# Nanobody variants against phosphoglycolate phosphatase

The target was phosphoglycolate phosphatase from Burkholderiaceae.

Target sequence: MPSPLPTPPREGRALISDCDGVLVDSEAIAERIVIDRLEALWQIEGVHDAIRPLLGMRTAVVLTEAAAALGRVISEEQIHSIREEIRARAGEAPQIPGAVEALQALPLLLACASNSDLDYVERVVARLGLDACFGGRLFTGDRVAQPKPAPDVYLAASRELRVPPAGCAVIEDSVTGARAALAAGMTVLGFTGSAHHPGERRAALREIGVHVTFERMSELPGLVERWLGDEFGVASEAGERAGSAA

Starting nanobody, numbered sequentially along the chain: DVQLVESGGGLVQPGGSLRLSCAASGFIFSVAIMGWFRQAPGKEREFIGAIGQSGAKAFYAVSVKGRFTISRDNSKNTLYLQMNSLRPEDTAVYYCAAFLFTSQDPLDLNKYWGQGTLVTVSS

All structures and binding outcomes described here were predicted by computation, and none was measured in a laboratory.

## CDR2 along the target's Gln104–Pro107 stretch

Trial 1, G52L+S103T, ranked far worse than the starting design. The nanobody's Gly52 had lightly brushed target residues Gln104 to Pro107, while its Ser103, in CDR3, had no lasting contact. The variant could not be placed reliably on the target. Leucine may have needed room that glycine did not, although the mutations were not separated.

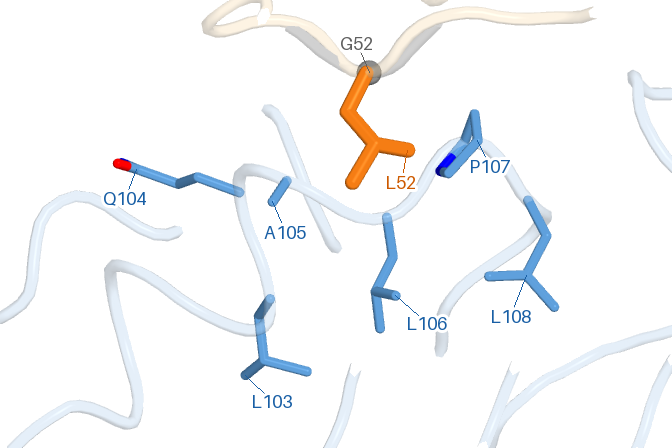
G52L laid onto the earlier pose near target Gln104 to Pro107, with the old side chain gray, the new one orange and target residues blue. In every panel, a dashed line is a polar contact in that particular model; the description keeps to bonds found in a majority of the models.

In trial 2, F59W+P106T also ranked far worse. Phe59 in CDR2 had rested against target Leu106, Pro107, Val224, Glu225 and Leu228, while Pro106 in CDR3 had touched target Gly136 and made a backbone hydrogen bond to Arg137. No dependable binding arrangement emerged. A bulkier ring or the loss of proline's rigidity could have been responsible.

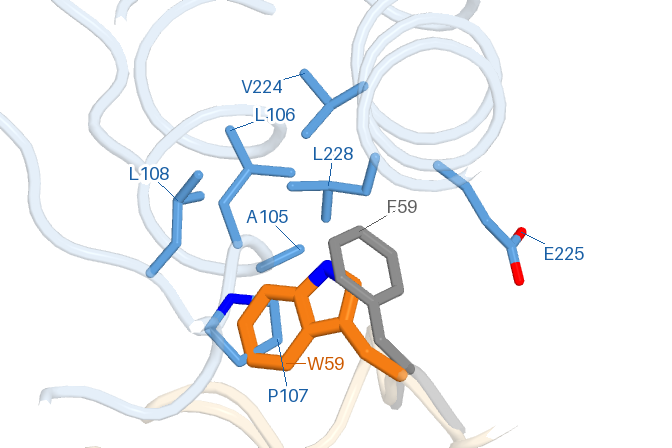
F59W laid onto the earlier pose among target Leu106, Pro107, Val224, Glu225 and Leu228.

Trial 3 combined Q53G+K57Y and ranked far worse. The nanobody's Gln53 had hydrogen-bonded to the backbones of target Gln104 and Ala132, and its Lys57 had touched target Ala105 and formed a salt bridge with Glu225. With both CDR2 residues replaced, the nanobody's placement became uncertain.

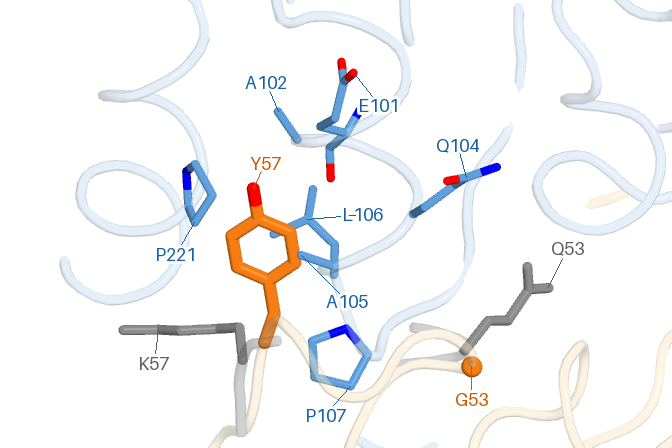
Q53G+K57Y laid onto the earlier pose near target Gln104, Ala105 and Pro221.

K57Y alone, in trial 4, ranked far better and became the running best. Tyrosine kept the contact with target Ala105, reached Pro221, and replaced the salt bridge to Glu225 with a hydrogen bond. Its ring probably suited the nonpolar surface while its hydroxyl satisfied the acid. The comparison also implicated Q53G in trial 3, where glycine may have loosened CDR2.

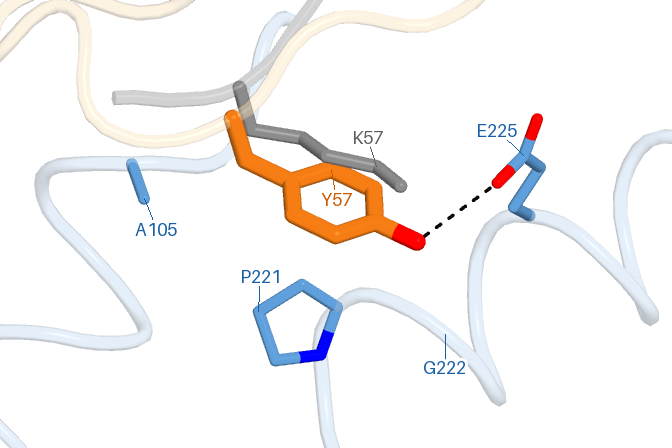
K57Y beside target Ala105, Pro221, Gly222 and Glu225.

## CDR3 and the surrounding loops

Trial 5, Y57W+F101L, ranked far worse than the running best, and its complex could not be modelled with confidence. Tryptophan lacked the hydroxyl that Tyr57 had offered target Glu225, while leucine replaced a CDR3 ring that had lain against target Leu109 and Arg137. Either change could have mattered.

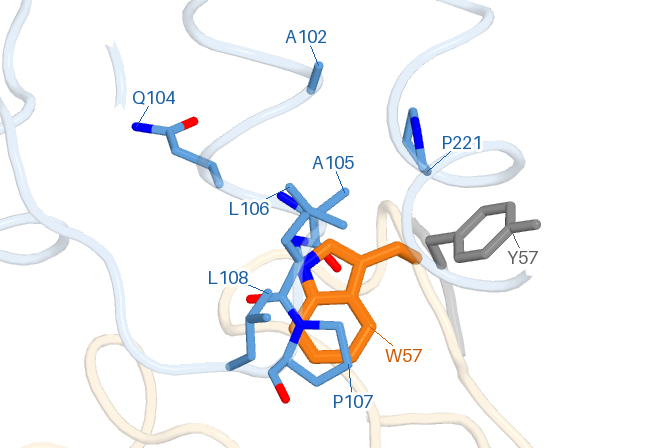
Y57W laid onto the earlier pose near target Gln104, Ala105 and Pro221.

With F101Q+L107K, trial 6 ranked better, and both mutations were carried forward. In CDR3, Gln101 hydrogen-bonded to target Arg137 in place of phenylalanine's packing. The nanobody's Leu107 had leaned on target Arg137 and Glu160, whereas Lys107 formed a salt bridge with Glu160. Polar side chains apparently suited this charged patch, though neither mutation could be credited alone. Elsewhere, framework Phe47 gained contact with target Pro6, nanobody Leu109 met the target's own Leu109, and nanobody Pro106 lost contact with target Gly136.

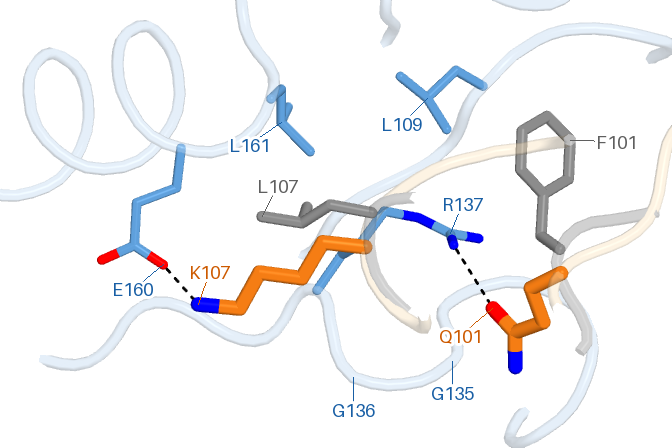
F101Q+L107K beside target Leu109, Arg137 and Glu160.

Trial 7, F99Y, ranked about the same, so the running best kept phenylalanine. Phe99 in CDR3 had rested on target Pro9, whereas tyrosine made no consistent contact. Meanwhile, nanobody Gln101 gained a hydrogen bond to the backbone of target Gly135, which may have offset the loss.

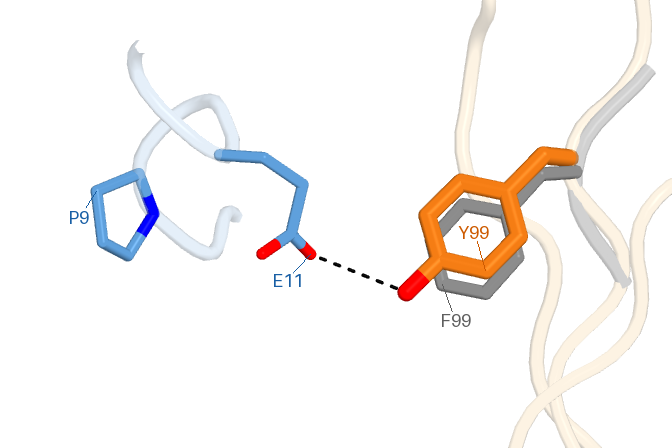
F99Y near target Pro9 and Glu11.

The pair I33P+G52R in trial 8 ranked far worse. Ile33 in CDR1 had made nonpolar contacts with target Pro9, Pro107 and Leu108, next to the stretch that nanobody Gly52 skimmed. The variant had no reliable placement. Proline could have distorted the backbone, and arginine could have crowded the target.

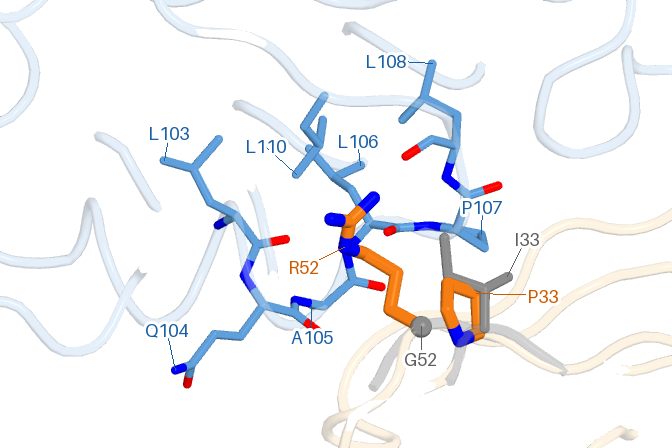
I33P+G52R laid onto the earlier pose near target Gln104 to Leu108.

Trial 9 introduced A56P+Y57V, which ranked far worse. In CDR2, Pro56 lost alanine's faint contact with target Ala105. Val57 still touched Ala105 but, being short and nonpolar, gave up tyrosine's contacts with target Pro221 and Glu225. Nanobody Ser54 also stopped packing against target Gln104, and nanobody Lys107 lost its salt bridge and sat near the like-charged target Arg162. New CDR3 contacts, from Gln101 to target Gly135 and from Pro106 to target Arg137, apparently did not compensate.

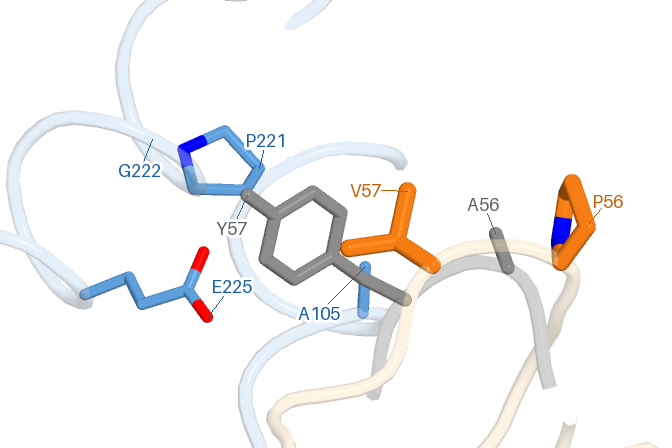
A56P+Y57V beside target Ala105, Pro221 and Glu225.

L109Q, in trial 10, ranked worse. This CDR3 leucine had sat against the target's Leu109, but glutamine found no stable partner and the nanobody shifted. Its Phe47 left target Pro6 and Pro8, its Gln101 lost the hydrogen bond to target Arg137, and its Lys107 approached the positive charge of target Arg162. The leucine pairing probably helped hold the wider interface in register.

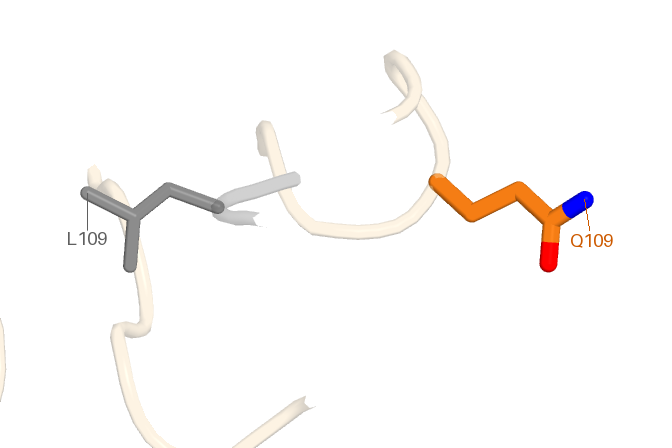
L109Q with the old nanobody laid onto the new pose and no target residue close enough to be drawn.

Trial 11, I33W+F99Y, ranked far worse. The nanobody adopted a different orientation, in which both new rings touched target Pro9 but Trp33 lacked isoleucine's contacts with target Pro107 and Leu108. Because F99Y alone had made little difference, I33W was the likelier cause, perhaps because tryptophan was too large to sit between these target loops.

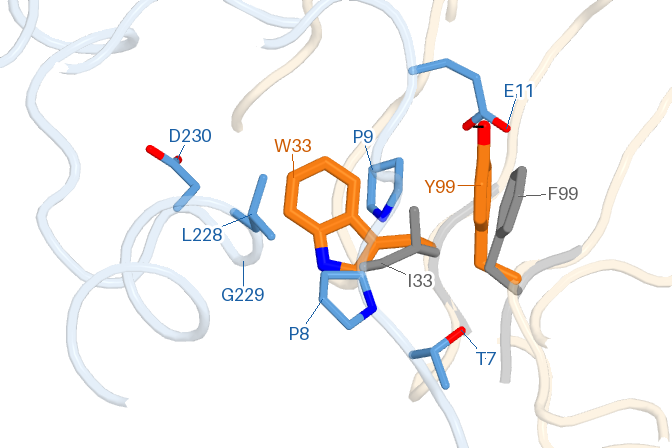
I33W+F99Y near target Pro8, Pro9 and Leu228, with the old nanobody laid onto the new pose.

## The surface around target Pro107 and Glu225

In trial 12, G52A+F99M ranked far worse and yielded no trustworthy complex. Methionine replaced the CDR3 ring that had touched target Pro9, while alanine added a methyl group where CDR2 passed close to target Gln104 to Pro107. Even that small addition may have been too much, but the pair left the cause open.

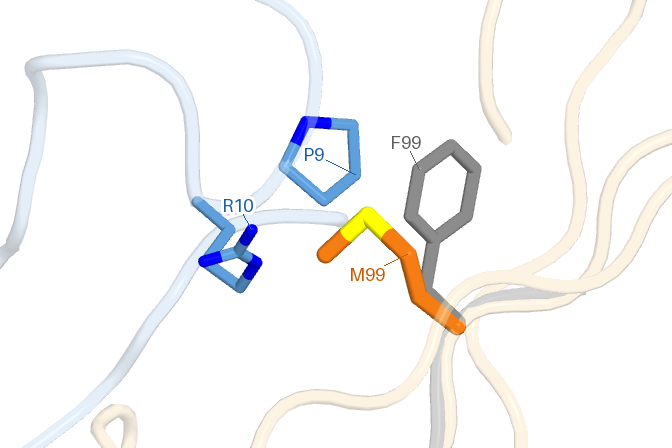
F99M laid onto the earlier pose near target Pro9 and Arg10.

Trial 13, G52H+F99R, likewise ranked far worse, with the nanobody's position unresolved. Histidine put a ring where glycine had only grazed the target, and arginine brought a charge to the nonpolar contact with target Pro9. Both were plausible liabilities.

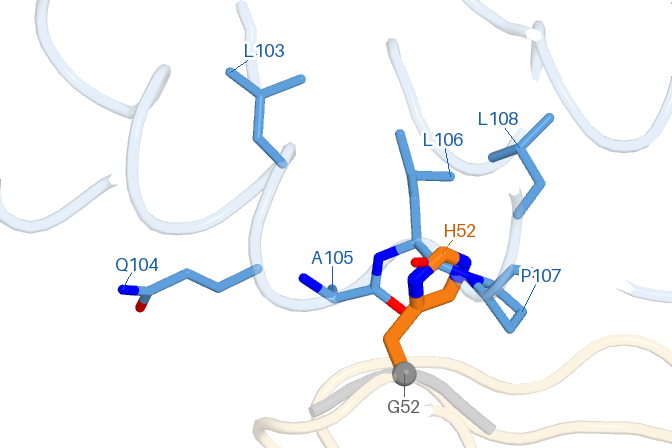
G52H laid onto the earlier pose near target Leu103 to Leu108.

On its own in trial 14, G52R ranked far worse. Again no reliable complex emerged, so this mutation was enough to disrupt the predicted binding without I33P. Every variant replacing nanobody Gly52 had fared similarly, suggesting that its light contact with target Gln104 to Pro107 reflected a close fit with no space for a side chain.

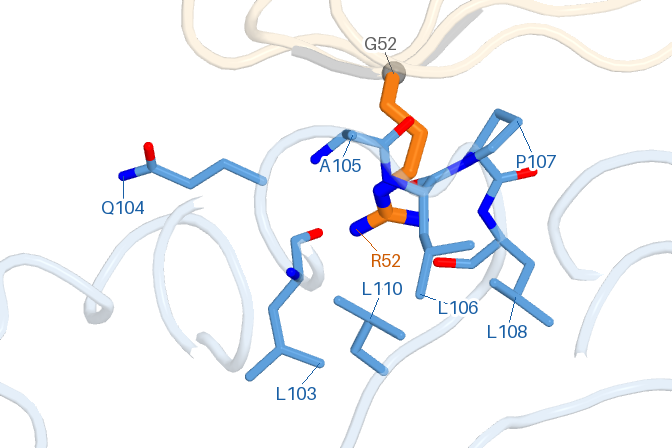
G52R laid onto the earlier pose near target Gln104, Ala105, Leu106 and Pro107.

Trial 15 paired Q53E+F59Y and ranked far worse, leaving the binding geometry uncertain. Glutamate could not donate a side-chain hydrogen bond as glutamine presumably had to the backbone of target Ala132. Tyrosine added a hydroxyl at the largely nonpolar patch around target Leu106, Val224 and Leu228. Their effects could not be told apart.

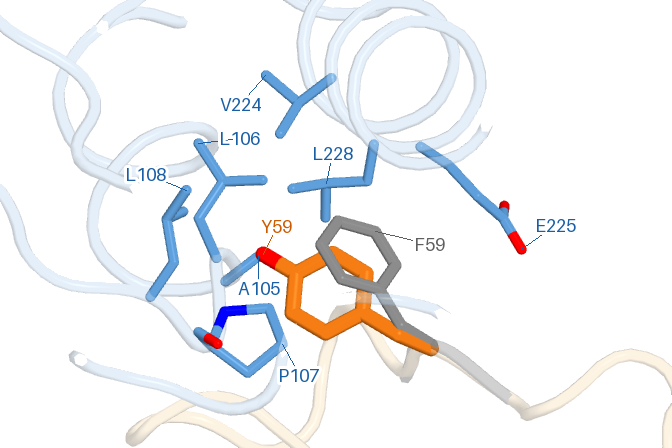
F59Y laid onto the earlier pose among target Leu106, Pro107, Val224, Glu225 and Leu228.

F59L+D108I, in trial 16, ranked better and became the running best. Leu59 in CDR2 kept phenylalanine's contacts with target Pro107 and Glu225 but not those with Leu106, Val224 or Leu228. In CDR3, Ile108 gave up aspartate's salt bridges to target Arg10 and Arg162 and only brushed Leu161 and Arg162. Nanobody Gln53 and Phe99 gained packing against target Ala132 and Pro8, respectively, while nanobody Lys107 lost its salt bridge to target Glu160. Given these losses, the contacts did not readily explain the improvement, and neither mutation was tested alone.

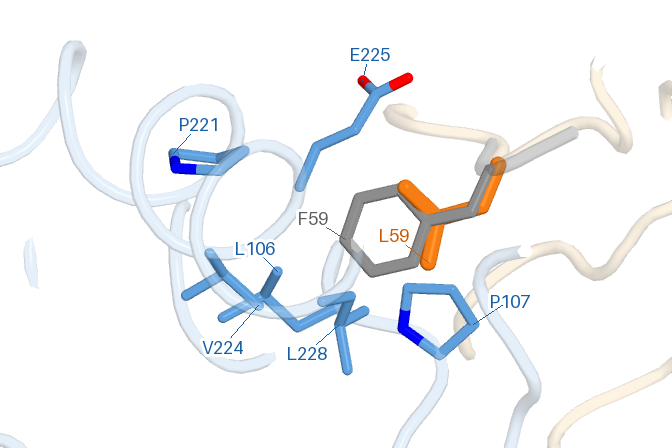
F59L beside target Leu106, Pro107, Val224, Glu225 and Leu228.

## The whole interface

The best design overall carried K57Y+F59L+F101Q+L107K+D108I. It ranked far better than the start, and its interface was predicted with confidence.

Final sequence: DVQLVESGGGLVQPGGSLRLSCAASGFIFSVAIMGWFRQAPGKEREFIGAIGQSGAYALYAVSVKGRFTISRDNSKNTLYLQMNSLRPEDTAVYYCAAFLQTSQDPKILNKYWGQGTLVTVSS

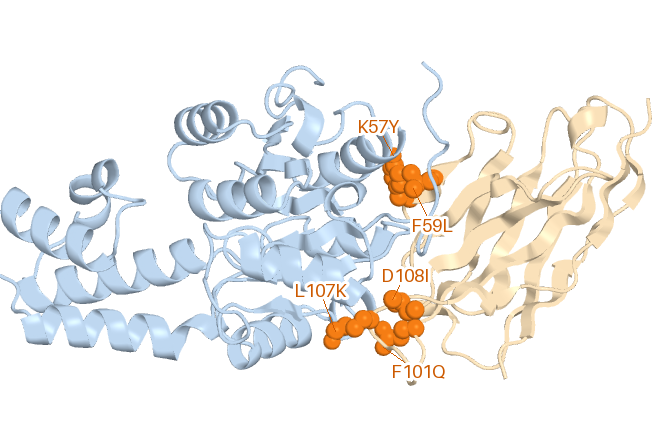
The final complex, with the target pale blue, the nanobody pale orange and the side chains that differ from the start as orange spheres.

The predictions favored a CDR2 lying close along target Gln104 to Pro107, with glycine at nanobody position 52 and with Gln53 and Ser54 hydrogen-bonding to the target backbone. The clearest single gain was tyrosine at 57, spanning target Ala105, Pro221 and Glu225. Leucine or phenylalanine served at nanobody position 59, and framework Lys65 added a salt bridge to target Glu225.

Against the target's proline-rich N-terminal loop and its Pro107 to Leu109 stretch, the predictions favored nonpolar nanobody side chains: Ile33, Phe47, Leu109 and an aromatic ring at 99. Near target Arg137 and Glu160, they favored the polar CDR3 pair Gln101 and Lys107. Nanobody Pro106 kept its backbone hydrogen bond there, while Asp105 and Lys111 of the same loop formed salt bridges with target Arg162 and Glu11, respectively.

The nanobody changes most clearly disfavored were arginine, and probably any side chain, at 52, glycine at 53, tryptophan at 33 and, less severely, glutamine at 109. Tryptophan or valine at 57, larger rings at 59 and prolines at 33 or 56 also appeared in designs that ranked far worse, but only alongside other mutations, so the case against each was less certain.